# Designing an antibody Fv against a DUF721 protein

The target is a DUF721 domain-containing protein from the Patescibacteria group.

Target sequence: MTFSKIDDLVKNRMRERGYSRQIDAITVIKTTEVFFKSKFPSFYHKINPISFKNGVLRIASLSAPIASELKLHEKEIIKCINIKLEKEVIQKLNFIL

Starting Fv, with heavy (H:) and light (L:) chains each numbered sequentially: VH: QVHLQQSGAELLRPGTSVKMSCKASGYTFTDYAIGWTKQRPGHGLEWIGDINAKTGKTNYNEKFKGKATLTADKSSSTAYMQFSSLTSEDSAIYYCARGVIYGGKPSNTFYWGQGTSVTVSS VL: DIILTQDELSNPVTSGESVSISCRSSKSFVEGNIANEINWFLQRPGQSPQLLIYLANLRHSGVSDRFSGSGSGTDFTLEISRVKAEDVGVYYCQQSLQQPFTFGGGTKLEIK

In silico complex, binder last:
């Protein structure tokens, strides 16, 4: 199964679970940036959402301690961003140093 | 536009029941929950419960279990709340609101209906 | 149940001034809740509640930047800058951390 075929299956599953309004990766990334700036004003510039694919939001971090702390709160962070998106879109955070 | 249109005012006698409606438009009904809230002067706002419009799964405030019954009709995009054994304490304005679903549970209510006034005369 | 306490404003507010509305929780939100699931609603006379702020400090779409929310733990505040006649009504805080979801008693804003 190719990456293209897997990506198509994930998109179809998201459409089945959602309504006609689709939430693309750019919207997820932008929403996450706004959320980080609002909730973590002292360090949001050190954590950058870089991609969203297959329910996984990848976040580049300039600080291992910050990434570790945010990982401990992963479920709550996911919930907050999904609330702001008004749909359960993000399933997992992946921090990259 | 998200819109929730509630049924009209009700004047009822004690001991009867009432079924009020909340018709949704402007979004996919089955993607969200409908929550219900009671507003009585001097008692503020009380969350009654919510229903997942896709699955029909309900959550109730314990205070309203056995009193309120929540249902949803996917084909008409309409949620219903029925109150049984009415008393004067049930006289209130009842609101429906669209709730966002996370982890299978409704949360945050961003959009509200106009309210249904219920008066139970003694 | 989580009890939310809102204080009354002592006097009507002068148009153009700022006002702060408080909400205190019987349980702390810091324990495992980084987002502080406190919401703020305005109910104008004769209208249904309207969401202003969610997750303690995020404005709902279309809400003026004159409204801001803050706080954590047990103490939360709604700030309204440059108060206008359209801001008259009752302000409610609500917690959506755990069921049953509960509301504060409301804070009435009047303009003199």
């Amino acid at each position: 199964m190719t990456f293209s075929k897997i990506d198509d299956l994930v998109k179809n599953r998201m459409r089945e679970r959602g309504y006609s309004r689709q939430i693309d990766a750019i919207t997820v990334i932008k929403t996450t940036e706004v959320f980080f700036k609002s909730k973590f004003p002292s360090f949001y510039h050190k954590i950058n959402p870089i991609s969203f694919k297959n329910g996984v939001l990848r976040i580049a971090s300039l600080s291992a301690p910050i990434a570790s702390e945010l990982k401990l709160h992963e479920k709550e962070i996911i919930k907050c961003i999904n609330i702001k998106l008004e749909k359960e879109v993000i399933q997992k955070l992946n921090f990259i140093l | 536009q998200v819109h929730l249109q509630q049924s009209g005012a009700e004047l009822l006698r004690p001991g009867t029941s009432v079924k009020m409606s909340c018709k949704a438009s402007g979004y996919t009904f089955t993607d969200y929950a409908i929550g219900w809230t009671k507003q009585r002067p001097g008692h503020g706002l009380e969350w009654i419960g919510d229903i997942n419009a896709k699955t029909g799964k309900t959550n109730y405030n314990e205070k309203f279990k056995g009193k309120a019954t929540l249902t949803a009709d996917k084909s008409s995009s309409t949620a219903y709340m029925q109150f049984s054994s009415l008393t004067s304490e049930d006289s209130a304005i009842y609101y429906c609101a669209r709730g966002v679903i996370y982890g299978g549970k409704p949360s945050n209510t961003f959009y509200w209906g106009q309210g249904t006034s219920v008066t139970v005369s003694s | 149940d989580i009890i939310l306490t809102q204080d009354e404003l002592s006097n009507p507010v002068t148009s153009g001034e700022s006002v702060s509305i408080s909400c205190r929780s019987s349980k702390s939100f810091v324990e495992g809740n980084i987002a502080n699931e406190i919401n703020w609603f305005l109910q104008r006379p004769g209208q249904s509640p309207q969401l202003l702020i969610y997750l303690a400090n995020l404005r709902h779409s279309g809400v003026s930047d004159r409204f801001s929310g803050s706080g954590s733990g047990t103490d939360f505040t709604l700030e309204i800058s440059r108060v206008k006649a359209e801001d008259v009504g009752v302000y409610y805080c609500q917690q959506s951390l755990q069921q049953p979801f509960t509301f504060g008693g409301g804070t009435k804003l009047e303009i003199k």

None of these binders has been made or tested, so every structure and outcome here is a computed prediction.

## 1. H:Asp31His

With H:Asp31His, the binder is predicted to engage the target less readily than the starting design, our initial template. In CDR-H1, H:Asp31 forms a salt bridge with target Lys87. Histidine removes the negative charge, which may explain the loss, though the mutant cannot be placed reliably on the target.

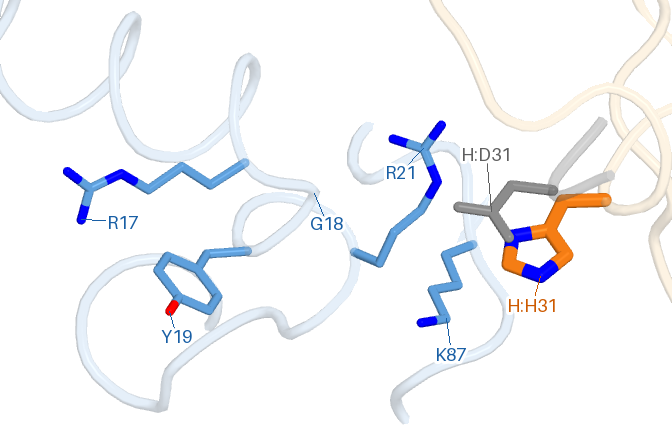
H:Asp31His near target Tyr19, Arg21 and Lys87, with the old side chain in gray, the new one in orange and target residues in blue. Dashes in these pictures mark polar contacts in a single prediction; the text counts only contacts that most of the models share.

## 2. L:Leu55Pro

Carrying L:Leu55Pro, the Fv is expected to be a weaker binder than the template. This CDR-L2 leucine rests against target Cys80 and Ile83, and its backbone hydrogen-bonds to target Lys39. The mutant's contacts are uncertain, but proline is shorter and constrains the backbone, so it could disturb both interactions.

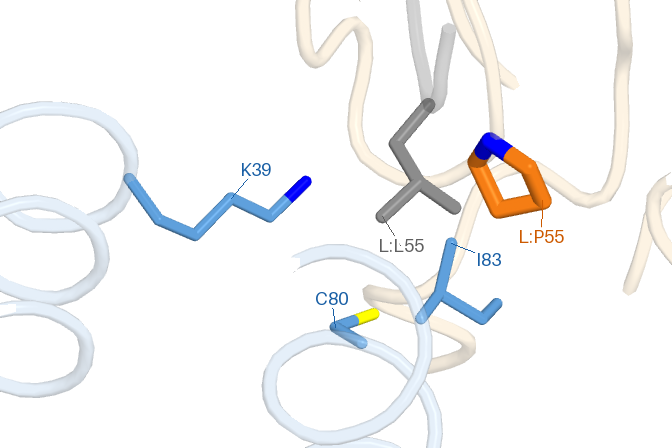
L:Leu55Pro with target Lys39, Cys80 and Ile83.

## 3. L:Ala35Leu

The L:Ala35Leu mutant is predicted to bind worse. In CDR-L1, the backbone of L:Ala35 hydrogen-bonds to target Glu76. No dependable arrangement emerges with leucine, whose bulk may hinder such a close approach.

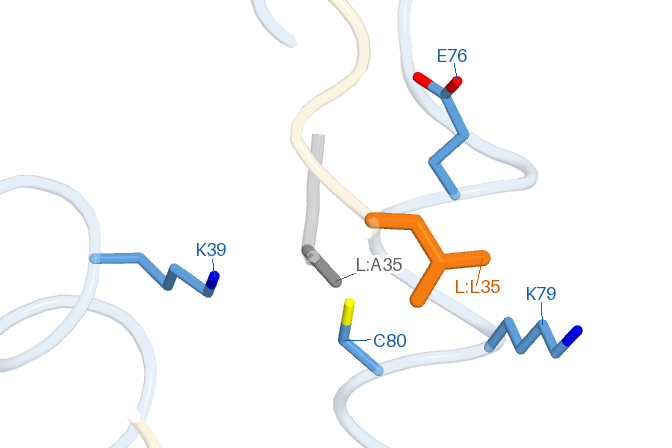
L:Ala35Leu with target Lys39, Glu76, Lys79 and Cys80.

## 4. H:Asp31Asn

Relative to the template, H:Asp31Asn weakens the modelled association. Asparagine keeps roughly the shape of aspartate but cannot form its salt bridge with target Lys87. That suggests charge matters here in this template, although the mutant's binding geometry is unresolved.

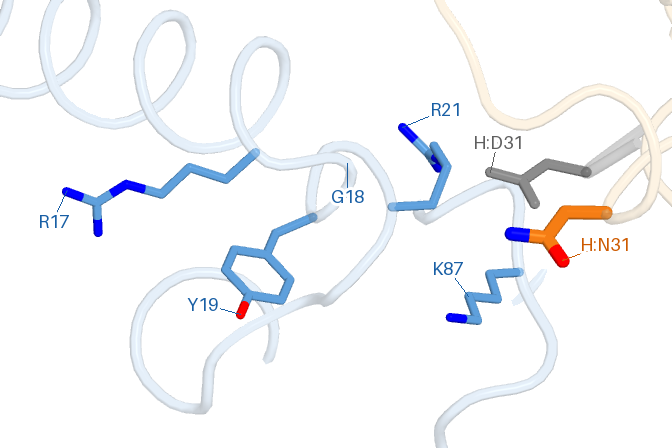
H:Asp31Asn with target Tyr19, Arg21 and Lys87.

## 5. L:Leu55Asp

L:Leu55Asp is predicted to make the binder less potent than the template. The new contacts are unclear, but a carboxylate is a poor substitute for leucine against nonpolar target Cys80 and Ile83. Aspartate and proline may share a problem: neither covers that patch as leucine does.

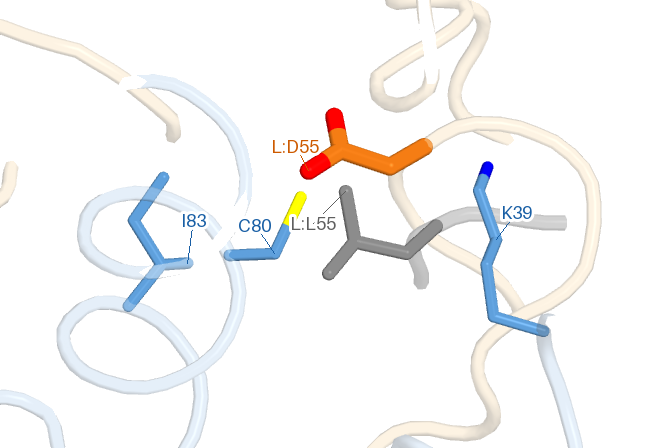
L:Leu55Asp with target Lys39, Cys80 and Ile83.

## 6. L:Ala35Gln

Given L:Ala35Gln, the Fv is expected to bind less readily. The model is too uncertain to show whether the backbone hydrogen bond to target Glu76 survives. Since polar glutamine and nonpolar leucine both lose to alanine, size is a plausible common cause.

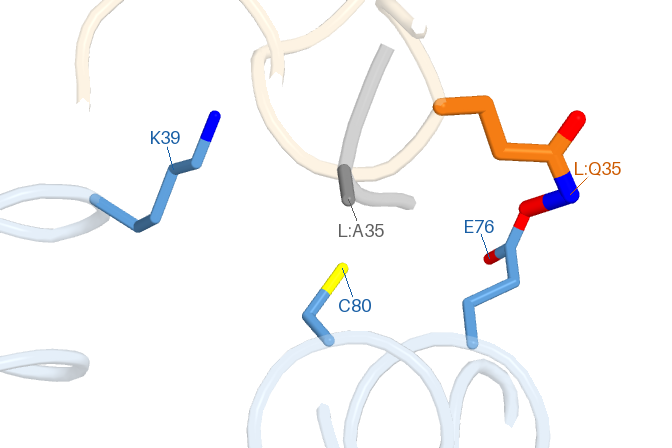
L:Ala35Gln with target Lys39, Glu76 and Cys80.

## 7. H:Asp31Arg

Carrying H:Asp31Arg, the Fv is a weaker binder in the prediction. Arginine puts a positive charge where aspartate pairs with target Lys87, and no trustworthy placement results. Repulsion is possible, but the missing negative charge would account for histidine and asparagine too.

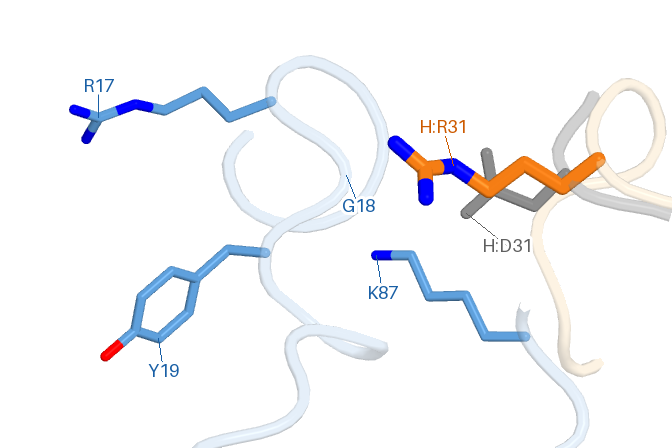
H:Asp31Arg with target Arg17, Tyr19 and Lys87.

## 8. L:Ile34Asn

Compared with the template, L:Ile34Asn weakens the predicted association. This CDR-L1 isoleucine nestles against target Phe40, His73 and Glu76, with a backbone hydrogen bond to the glutamate. Asparagine offers less nonpolar surface and probably fills the site poorly, though its own contacts cannot be assigned.

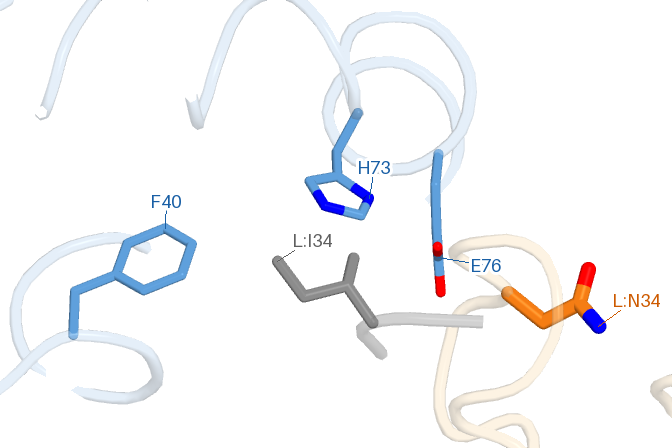
L:Ile34Asn, overlaid on the template's pose, with target Phe40, His73 and Glu76.

## 9. H:Tyr27Val

The H:Tyr27Val mutant is computed to bind worse, so the starting design remains the template. H:Tyr27 has no consistent contact with the target and the mutant complex is poorly defined, so contacts do not explain the result. The ring may help shape CDR-H1.

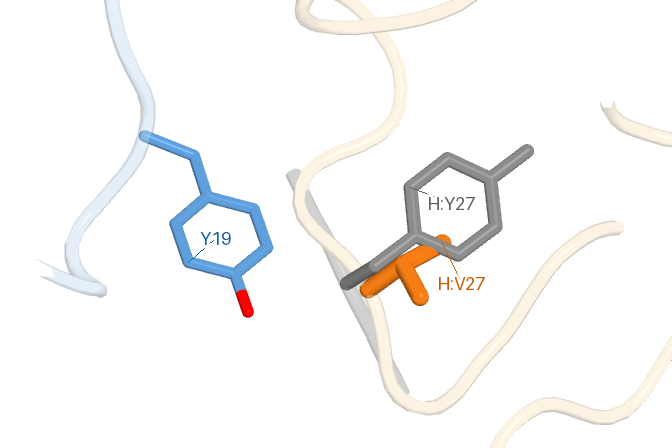
H:Tyr27Val, overlaid on the template's pose, with target Tyr19.

## 10. L:Glu31Lys

L:Glu31Lys is predicted to make the binder more potent, and this mutant becomes the template. Neither residue at this CDR-L1 position touches the target consistently. The gains appear in CDR-L2, where L:Asn57 now leans against target Lys39 and L:Leu58 against target Phe35. The charge reversal seems to act indirectly, perhaps through loop positioning or longer-range electrostatics.

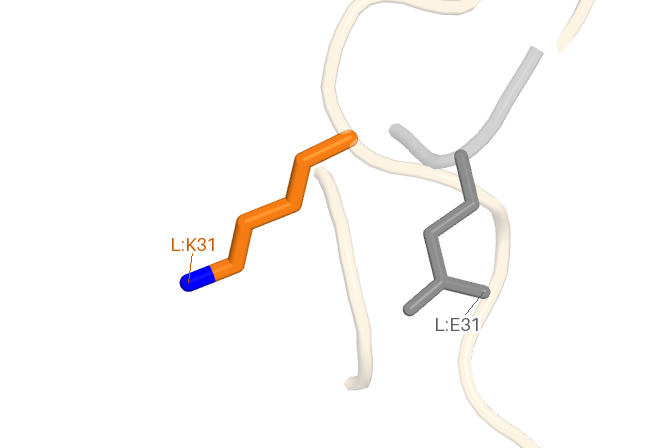
L:Glu31Lys, with no target residue near enough to draw.

## 11. H:Arg98Asn

With H:Arg98Asn, the binder is predicted to engage the target far less readily than the new template. At the base of CDR-H3, H:Arg98 forms a salt bridge with target Glu86. Asparagine has neither the charge nor the reach, a likely reason for the large loss, though the mutant finds no reliable binding geometry.

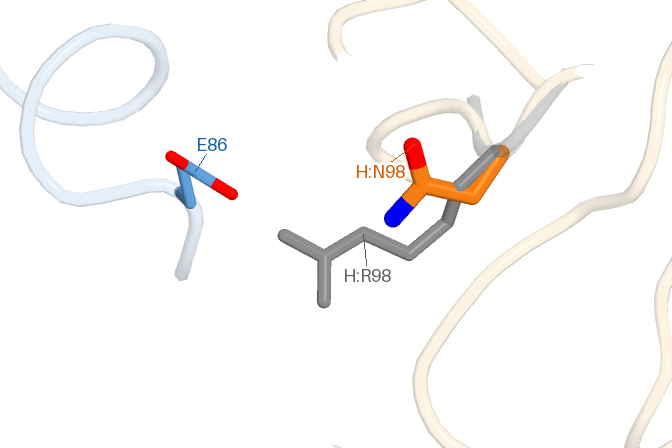
H:Arg98Asn, overlaid on the template's pose, with target Glu86.

## 12. L:Asn33Ser

Carrying L:Asn33Ser, the Fv is expected to be a stronger binder, and the substitution joins L:Glu31Lys in the template. In CDR-L1, L:Asn33 simply lies against target Glu76, whereas serine hydrogen-bonds to it. The shorter side chain may place its hydroxyl at a better distance from the carboxylate.

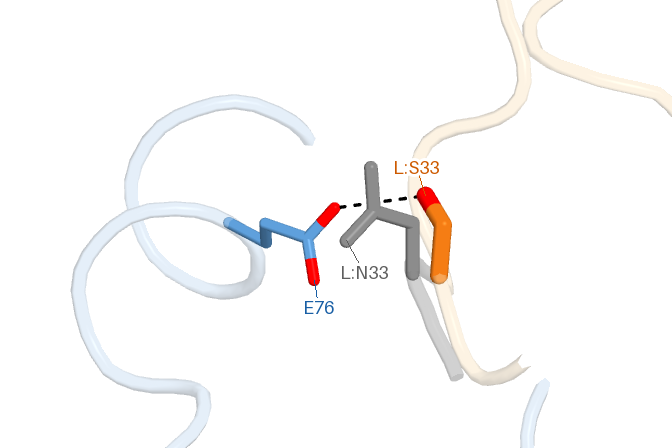
L:Asn33Ser with target Glu76.

## 13. H:Phe110Asn

Relative to the template, H:Phe110Asn greatly strengthens the modelled association and is carried forward. The CDR-H3 phenylalanine sits against target Ile83 and Glu86, while asparagine hydrogen-bonds to Glu86. An amide is plausibly a better neighbor for that charged group than a nonpolar ring.

Other contacts shift too. H:Tyr32 moves its hydrogen bond from the backbone of target Glu86 to the side chain, H:Asn108 loses contact with target Ile83, and H:Asp31 gives up its salt bridge with target Lys87. Better hydrogen bonding around the glutamate appears to outweigh these losses.

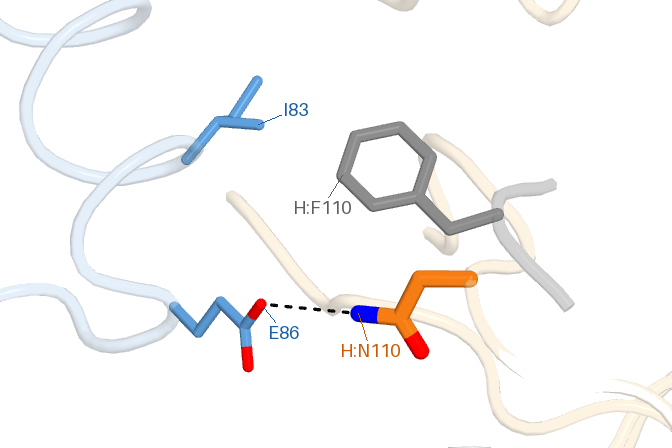
H:Phe110Asn with target Ile83 and Glu86.

## 14. H:Tyr32Phe

The H:Tyr32Phe mutant is predicted to bind about as well, and the template keeps its CDR-H1 tyrosine. Removing the hydroxyl removes the hydrogen bond to target Glu86, but the ring still rests against that residue. The bond seems dispensable, perhaps because H:Arg98 and H:Asn110 already satisfy the carboxylate.

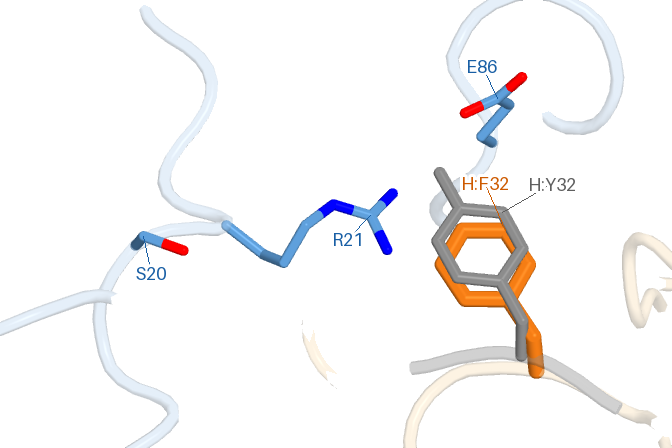
H:Tyr32Phe with target Ser20, Arg21 and Glu86.

## 15. H:Ile101Asp

H:Ile101Asp is predicted to leave the binder far less potent, so the template stands. Both residues at this CDR-H3 position only graze target Glu88. H:Asp31 even gains a contact with target Ser20 and a hydrogen bond to the backbone of target Arg21, so the contacts do not account for the drop. The new charge may be repelled by target Glu86 and Glu88, or the loop may need isoleucine to hold its shape.

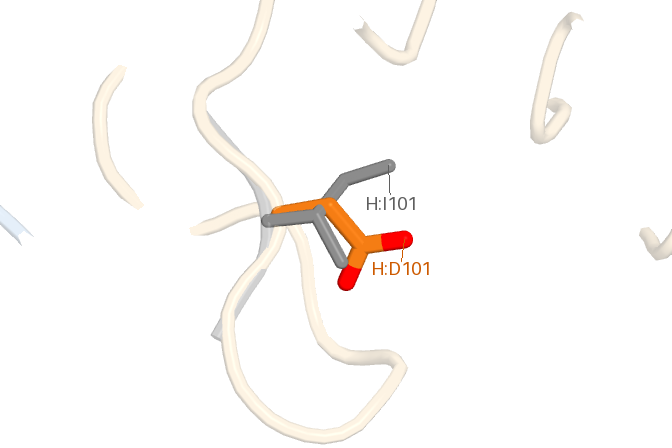
H:Ile101Asp, with no target residue close enough to show.

## The best design

The best design combines L:Glu31Lys, L:Asn33Ser and H:Phe110Asn. It is predicted to bind far better than the starting Fv, with a confidently modelled interface.

Final sequence: VH: QVHLQQSGAELLRPGTSVKMSCKASGYTFTDYAIGWTKQRPGHGLEWIGDINAKTGKTNYNEKFKGKATLTADKSSSTAYMQFSSLTSEDSAIYYCARGVIYGGKPSNTNYWGQGTSVTVSS VL: DIILTQDELSNPVTSGESVSISCRSSKSFVKGSIANEINWFLQRPGQSPQLLIYLANLRHSGVSDRFSGSGSGTDFTLEISRVKAEDVGVYYCQQSLQQPFTFGGGTKLEIK

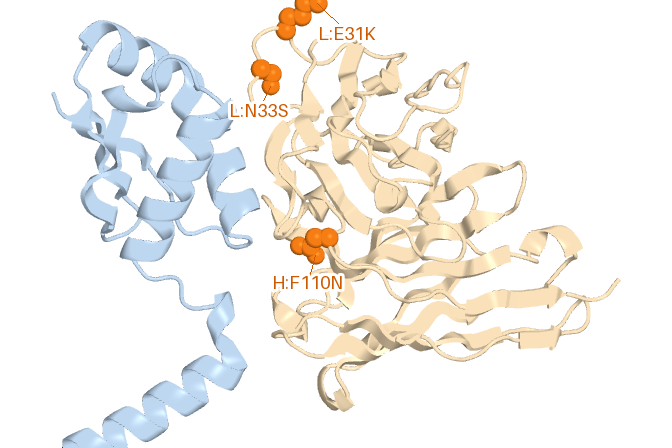
The final complex, with the target in pale blue, the binder in pale orange and the substituted side chains as orange spheres.

## What this target wants from a binder

The predictions favor polar partners for the target's glutamates. Target Glu86 is best served by the long, positive H:Arg98 and a hydrogen-bonding asparagine at H:110, with either tyrosine or phenylalanine at H:32. Around target Glu76, they favor serine at L:33 and a small alanine at L:35. Lysine is preferred to glutamate at L:31, despite making no steady contact.

The target's nonpolar patches favor aliphatic side chains: L:Ile34 against Phe40 and Ile77, and L:Leu55 against Cys80 and Ile83. In the final model, H:Val100, H:Tyr102 and L:Tyr54 also surround target Ile83, and L:Glu37 pairs with target Lys79, but no mutant probes these positions.

The predictions argue most strongly against losing H:Arg98 or placing aspartate at H:101. They also disfavor bulk at L:35, asparagine at L:34, proline or aspartate at L:55, and valine at H:27. H:Asp31 beats every replacement tried in the starting design, although the best design does without its salt bridge.